The surface this binder covers is built from helices of a YlbF family regulator from Streptococcus. It is a long stretch of aliphatic and aromatic side chains, interspersed with charged and polar ones.

The target sequence is: MNTPHQDLQKAKEELIDLLKHHEAVLAFQEAEKAIGQVPQISHLAGHMKAYQQEAVLFQKIEKQRAYEEAGEQADLIQHELENLPIVQDYRQKMQDASDLIQYVTKSIEERINEELRHG

We start from this 71-residue minibinder: FLWFVRYRRRERRRIASLPPDSPEARAIEAEMEIASRIFLRIFGDSLELFEGFDYSEFQDEEDFEEFRELA

Every structure and binding outcome here comes from computation, not from measurement. Each round ranks a variant against the working design, meaning the best so far, and mutations are always in the binder.

Problem: Does tryptophan 3 to phenylalanine favour binding or disfavour it?

Solution: It is predicted to disfavour it. Trp3, in the binder's first helix, hydrogen-bonds to target Ser98 and rests against Ile101 and Gln102. Phenylalanine has a smaller ring and no donor group, which may matter, but the variant cannot be placed reliably enough to check. We keep Trp3.

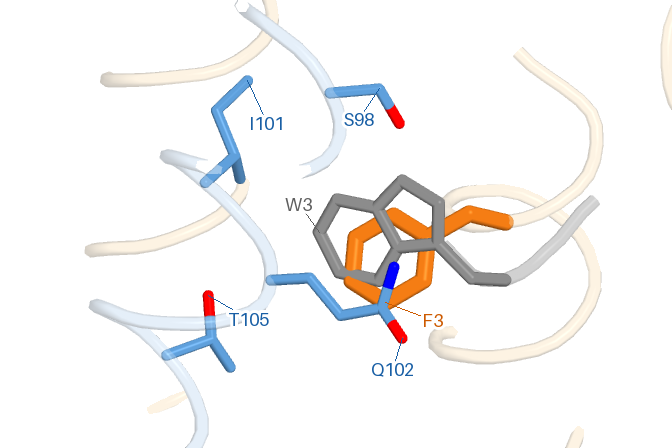
Tryptophan 3 to phenylalanine near target Ser98, Ile101 and Gln102, with the old side chain gray, the new one orange and target residues blue. The close-ups each come from a single predicted structure, whose polar contacts are dashed; only those that persist from model to model count as bonds in the text.

Problem: Can we order arginine 37 to glutamate without worrying about losing binding?

Solution: Yes, binding is expected to improve. Arg37, in the binder's second helix, only grazes target Lys12 and Ile16. Glutamate forms a salt bridge with Lys12, and binder Arg41 gains one with target Glu13. These pairings apparently outweigh placing the new acid near Glu13. Glu37 joins the working design.

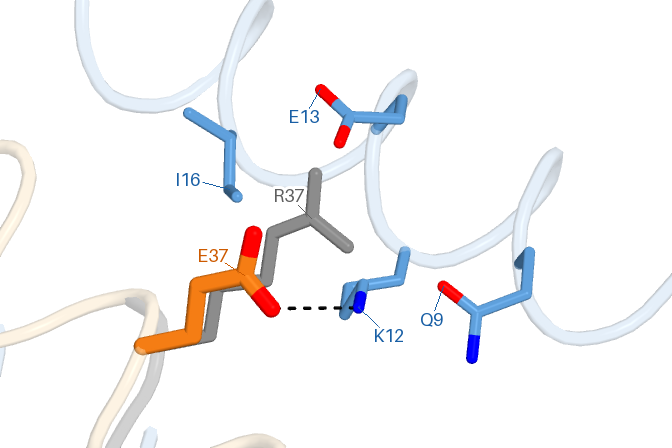
Arginine 37 to glutamate, with target Lys12, Glu13 and Ile16.

Problem: Could glutamate 11 to glutamine cost the binder some of its grip?

Solution: No, the modelled grip tightens. Glu11, in the first helix, holds a negative charge near target Glu109. Glutamine is similar in size but neutral, and only brushes that residue, so the likely benefit is relief from repulsion. We carry Gln11 forward.

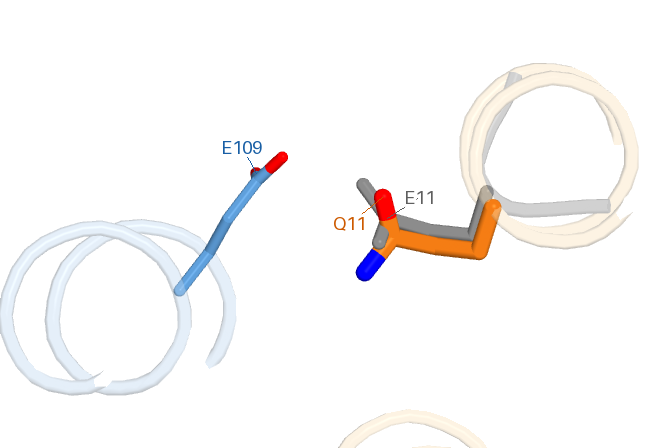
Glutamate 11 to glutamine, beside target Glu109.

Problem: Should tyrosine 7 to glutamine be considered a gain-of-binding variant?

Solution: No, it is predicted to lose binding. The tyrosine, also in the first helix, lies against target Thr105, whereas glutamine hydrogen-bonds to it. That bond seems a poor trade for a broad aromatic surface, and Tyr7 stays.

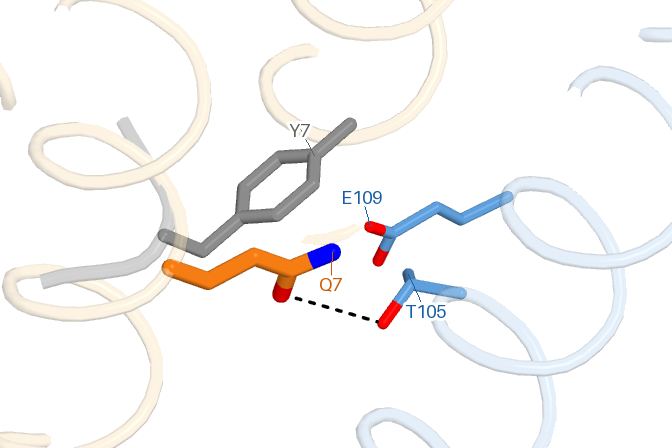
Tyrosine 7 to glutamine, with target Thr105 and Glu109.

Problem: Is the glutamate 37 to arginine variant a stronger or weaker binder than the working design?

Solution: Weaker, by prediction. This reversal replaces the salt bridge to target Lys12 with neighbouring positive charges, supporting the idea that charge matching matters here. We retain Glu37.

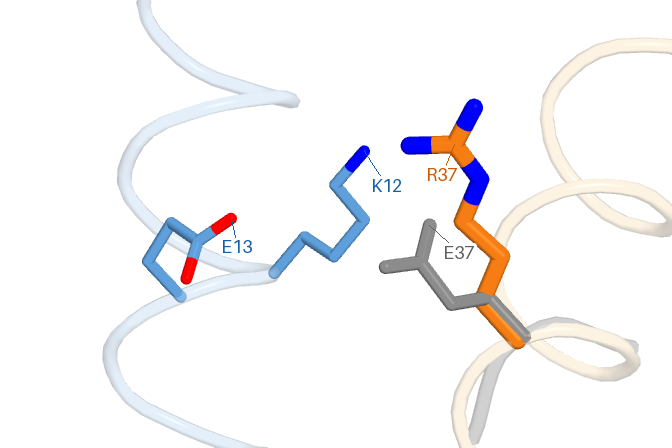
Glutamate 37 to arginine, with target Lys12 and Glu13.

Problem: Do alanine 35 to leucine and leucine 49 to glutamine together favour binding or disfavour it?

Solution: Neither, it seems from the prediction. Both sit in the second helix. Ala35 scarcely reaches target Thr105, while leucine fits against it and Ile108. Meanwhile, position 49 gives up packing with target Ile35 and Tyr90 for glancing contacts. A gain and a loss may cancel, but neither mutation is tested alone, and neither is kept.

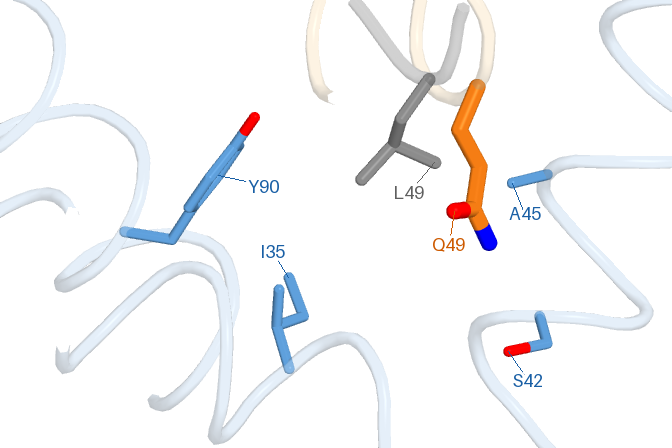
Leucine 49 to glutamine, with target Ile35, Ala45 and Tyr90.

Problem: Can we order phenylalanine 50 to tyrosine plus glycine 52 to alanine without fear of losing binding?

Solution: Yes, computed binding improves. Late in the second helix, the ring at 50 eases away from target Met94, and position 52 keeps its backbone hydrogen bond to target Gln52. The gains appear nearby: binder Phe53 makes a backbone hydrogen bond to target Gln78, and binder Asp54 a salt bridge with target Arg91. Alanine may steady the helix better than glycine, though we cannot divide the credit. Both mutations go forward.

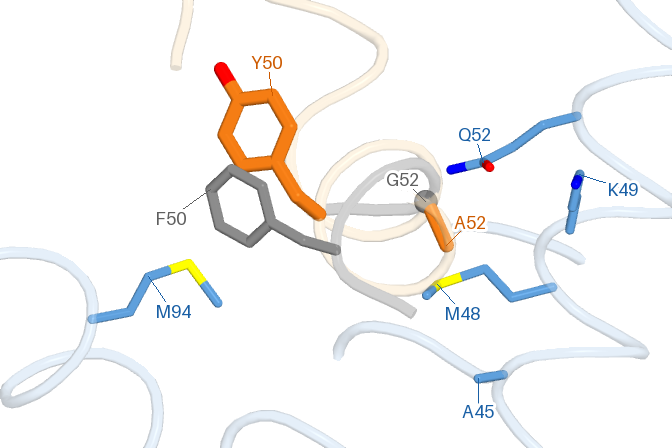
Glycine 52 to alanine and phenylalanine 50 to tyrosine, with target Met48, Gln52 and Met94.

Problem: Could glutamate 24 to valine cost the binder some grip?

Solution: No, the predicted grip stays about as before. Either side chain, early in the second helix, leans on target Leu116, suggesting that this contact depends little on charge. We stay with Glu24.

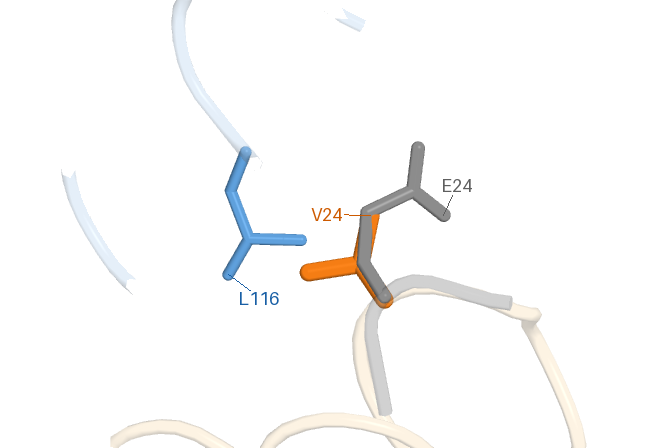
Glutamate 24 to valine, beside target Leu116.

Problem: Should tryptophan 3 to tyrosine count as a gain-of-binding variant?

Solution: No, it loses binding in the model. Tyrosine hydrogen-bonds to the target backbone at Ser98 and Gln102, but lacks tryptophan's packing against Ile101 and Thr105. Since phenylalanine also falls short, the larger indole ring probably matters. Trp3 remains.

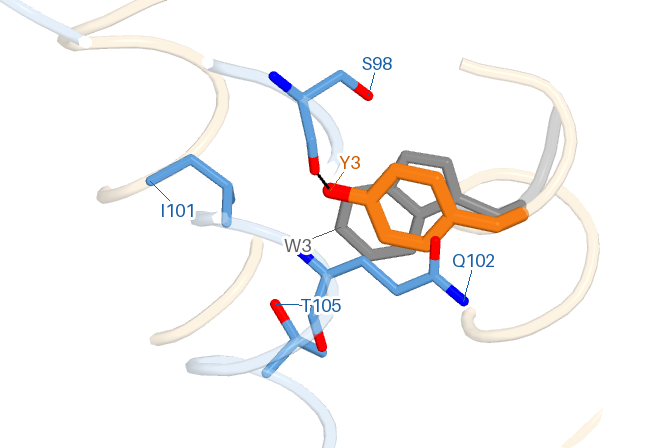
Tryptophan 3 to tyrosine, with target Ser98, Ile101, Gln102 and Thr105.

Problem: Does leucine 40 to phenylalanine with alanine 52 to proline make a stronger or weaker binder?

Solution: A weaker one, as computed. Position 40, in the second helix, has no lasting target contact either way. Pro52 loses the backbone hydrogen bond to target Gln52, and binder Phe53 loses its hold on target Gln78, Leu81 and Glu82. Proline lacks an amide hydrogen and distorts helices, making it the likelier cause. We take neither mutation.

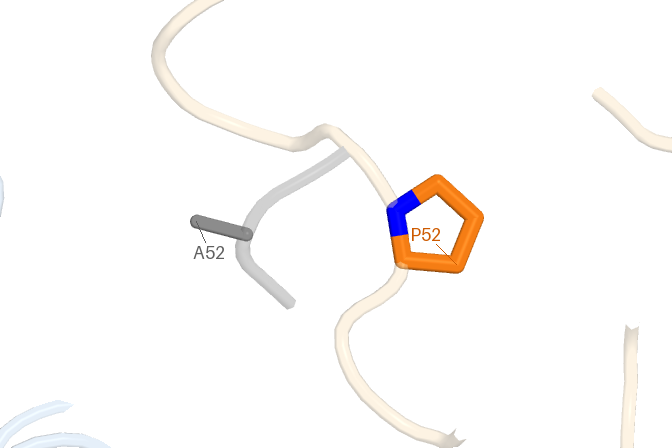
Alanine 52 to proline, with the old binder laid onto the new pose.

Problem: Does phenylalanine 43 to isoleucine favour binding or disfavour it?

Solution: The prediction is that it disfavours it. Phe43, in the second helix, nestles among target Phe28, Ala97, Ser98 and Ile101. Isoleucine no longer reaches Ser98, and binder Ile42 loses contact with Phe28. A branched side chain seems to fill this space less well than a flat ring, so we keep Phe43.

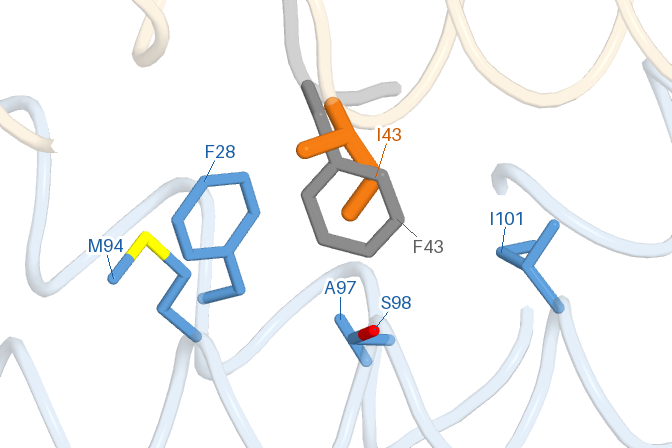
Phenylalanine 43 to isoleucine, among target Phe28, Ala97, Ser98 and Ile101.

Problem: Can we order isoleucine 28 to valine plus glutamate 48 to lysine without worrying about losing binding?

Solution: No, binding is expected to drop. Both second-helix positions give something up. The shorter valine hardly reaches target Leu116, where isoleucine sits snugly, and lysine forfeits the salt bridge to target Lys49 without finding a steady partner. Either loss could be responsible, and both mutations are set aside.

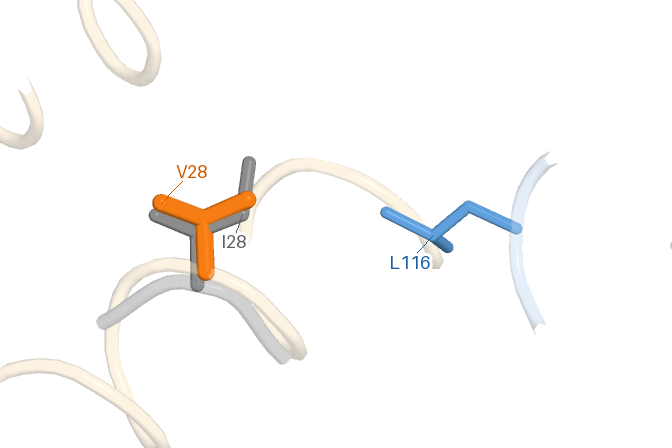
Isoleucine 28 to valine, beside target Leu116.

Problem: Could glutamate 31 to valine cost the binder some of its grip?

Solution: Yes, the modelled grip loosens greatly. Glu31, in the second helix, lies against target Glu109 and Ile112 despite sharing a charge with the former. Valine keeps this packing and adds target Ile108. However, binder Arg10 loses its salt bridge to Glu109, binder Arg14 its hydrogen bond to target Asn113, and binder Trp3 its contact with target Thr105. Perhaps Glu31 helps position the first helix. We keep it.

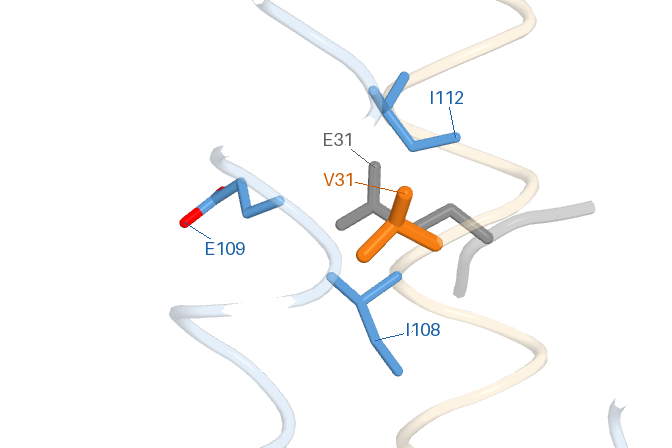
Glutamate 31 to valine, with target Ile108, Glu109 and Ile112.

Problem: Should glutamate 31 to isoleucine be considered a gain-of-binding variant?

Solution: No, predicted binding falls steeply. Isoleucine still touches target Glu109 and Ile112, yet the same first-helix contacts vanish. Removing an apparent repulsion may be costly when the charged residue also organises its neighbours. Glu31 stays.

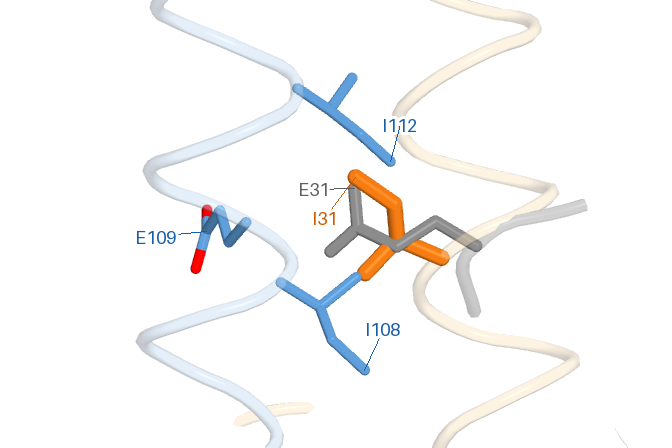
Glutamate 31 to isoleucine, with target Ile108, Glu109 and Ile112.

Problem: Is the variant with tryptophan 3 to histidine and leucine 49 to phenylalanine stronger or weaker than the working design?

Solution: Far weaker, by prediction. Of tryptophan's target partners, histidine retains only Gln102, and the Ser98 hydrogen bond goes. Phe49 extends leucine's contact with target Tyr90 to Ile35 and Ala45. Earlier rounds point toward position 3 as the cause, but this pair cannot prove it. Neither mutation is kept.

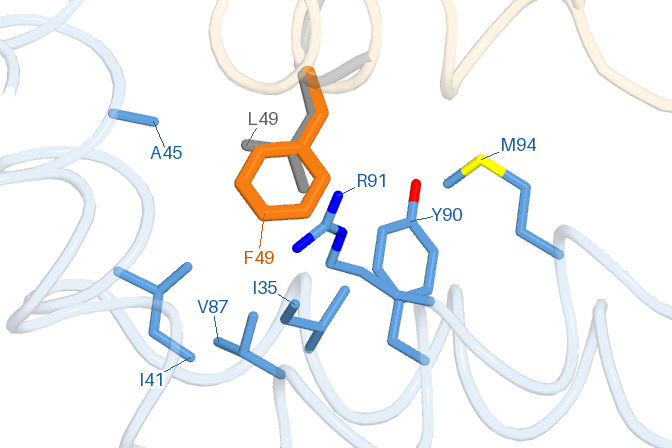
Leucine 49 to phenylalanine, with target Ile35, Ala45 and Tyr90.

Problem: Does phenylalanine 1 to tyrosine favour binding or disfavour it?

Solution: It strongly disfavours it in the model. Both rings, in the binder's opening loop, rest on target Met94. Elsewhere, binder Ile42 loses target Phe28 while binder Leu49 gains target Ile35. These contacts do not explain so large a drop. We retain Phe1.

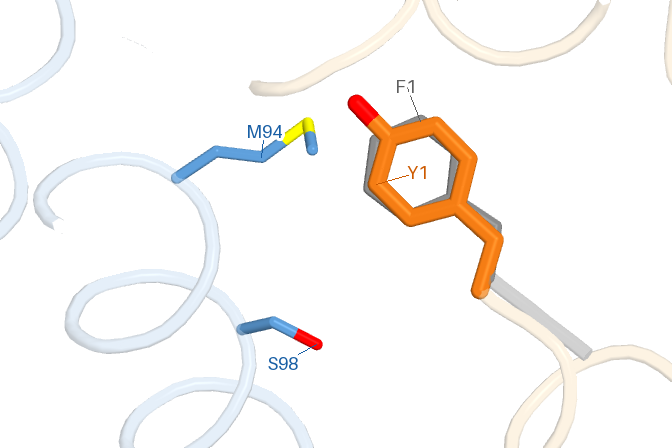
Phenylalanine 1 to tyrosine, with target Met94 and Ser98.

Problem: Can we order glutamate 37 to arginine plus isoleucine 38 to proline without risking binding?

Solution: No, binding is expected to drop sharply. Arg37 again puts a like charge by target Lys12 in place of a salt bridge, and binder Arg41 loses its bridge to target Glu13. Proline preserves isoleucine's contacts with target Leu15 and Ile16 and adds Leu19, but probably strains the second helix. Arginine alone does less predicted harm, suggesting that proline adds to it. We take neither.

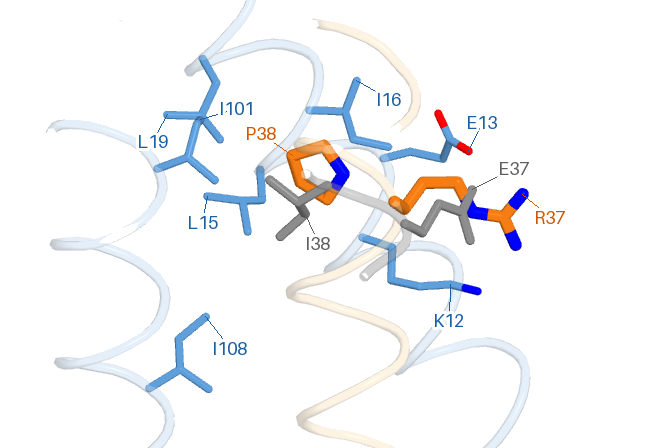
Isoleucine 38 to proline and glutamate 37 to arginine, with target Lys12, Leu15, Ile16 and Leu19.

Problem: Could glutamate 31 to aspartate with phenylalanine 53 to tyrosine cost some grip?

Solution: Yes, the computed grip loosens. The shorter aspartate touches target Ile112 but no longer Glu109. Tyr53 preserves packing with target Leu81, Glu82, Val87 and Arg91, but loses the backbone hydrogen bond to Gln78. We cannot separate the effects, and the working design stands.

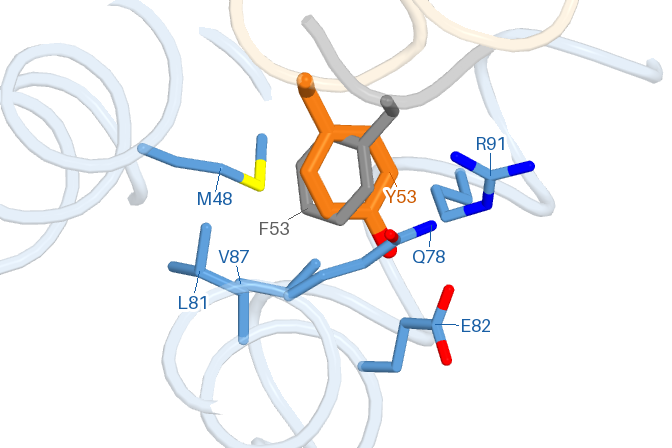
Phenylalanine 53 to tyrosine, with target Gln78, Leu81, Val87 and Arg91.

The best design overall carries glutamate 11 to glutamine, arginine 37 to glutamate, phenylalanine 50 to tyrosine and glycine 52 to alanine. It is predicted to bind far better than the start, with a confidently modelled interface.

Its sequence is: FLWFVRYRRRQRRRIASLPPDSPEARAIEAEMEIASEIFLRIFGDSLELYEAFDYSEFQDEEDFEEFRELA

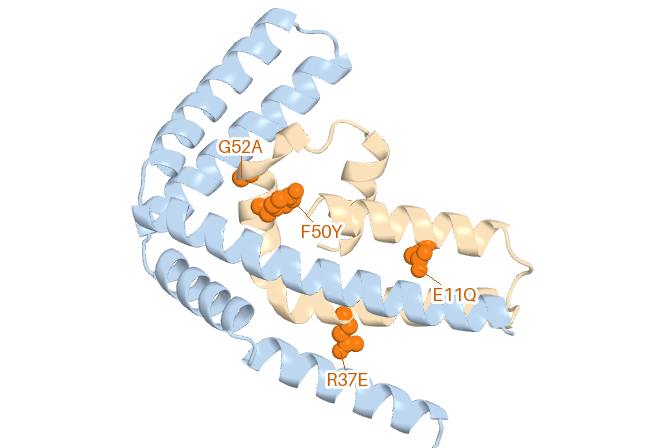
The whole final complex, with the target pale blue, the binder pale orange and side chains that differ from the start as orange spheres.

What does this target want from a binder? The predictions favour particular aromatic side chains: Phe1 on target Met94, Trp3 spanning target Ser98 to Thr105, Tyr7 on target Thr105, and Phe43 beside target Phe28. Binder Ile28, Ile38, Ile42, Leu49 and Phe53 extend the hydrophobic contact, and Tyr50 with Ala52 is favoured as a pair.

Around that core, the predictions favour an acid at binder position 37 facing target Lys12, and probably another at 48 facing target Lys49. Near target Glu109, they favour a neutral Gln11 alongside the binder's salt-bridging Arg10 and Arg14, yet glutamate at 31. Position 24 accepts either glutamate or valine. They argue against smaller rings at 3, a hydroxyl on the ring at 1, giving up the rings at 7 and 43, branched hydrophobic residues at 31 and, on the evidence of paired mutations, proline within the second helix.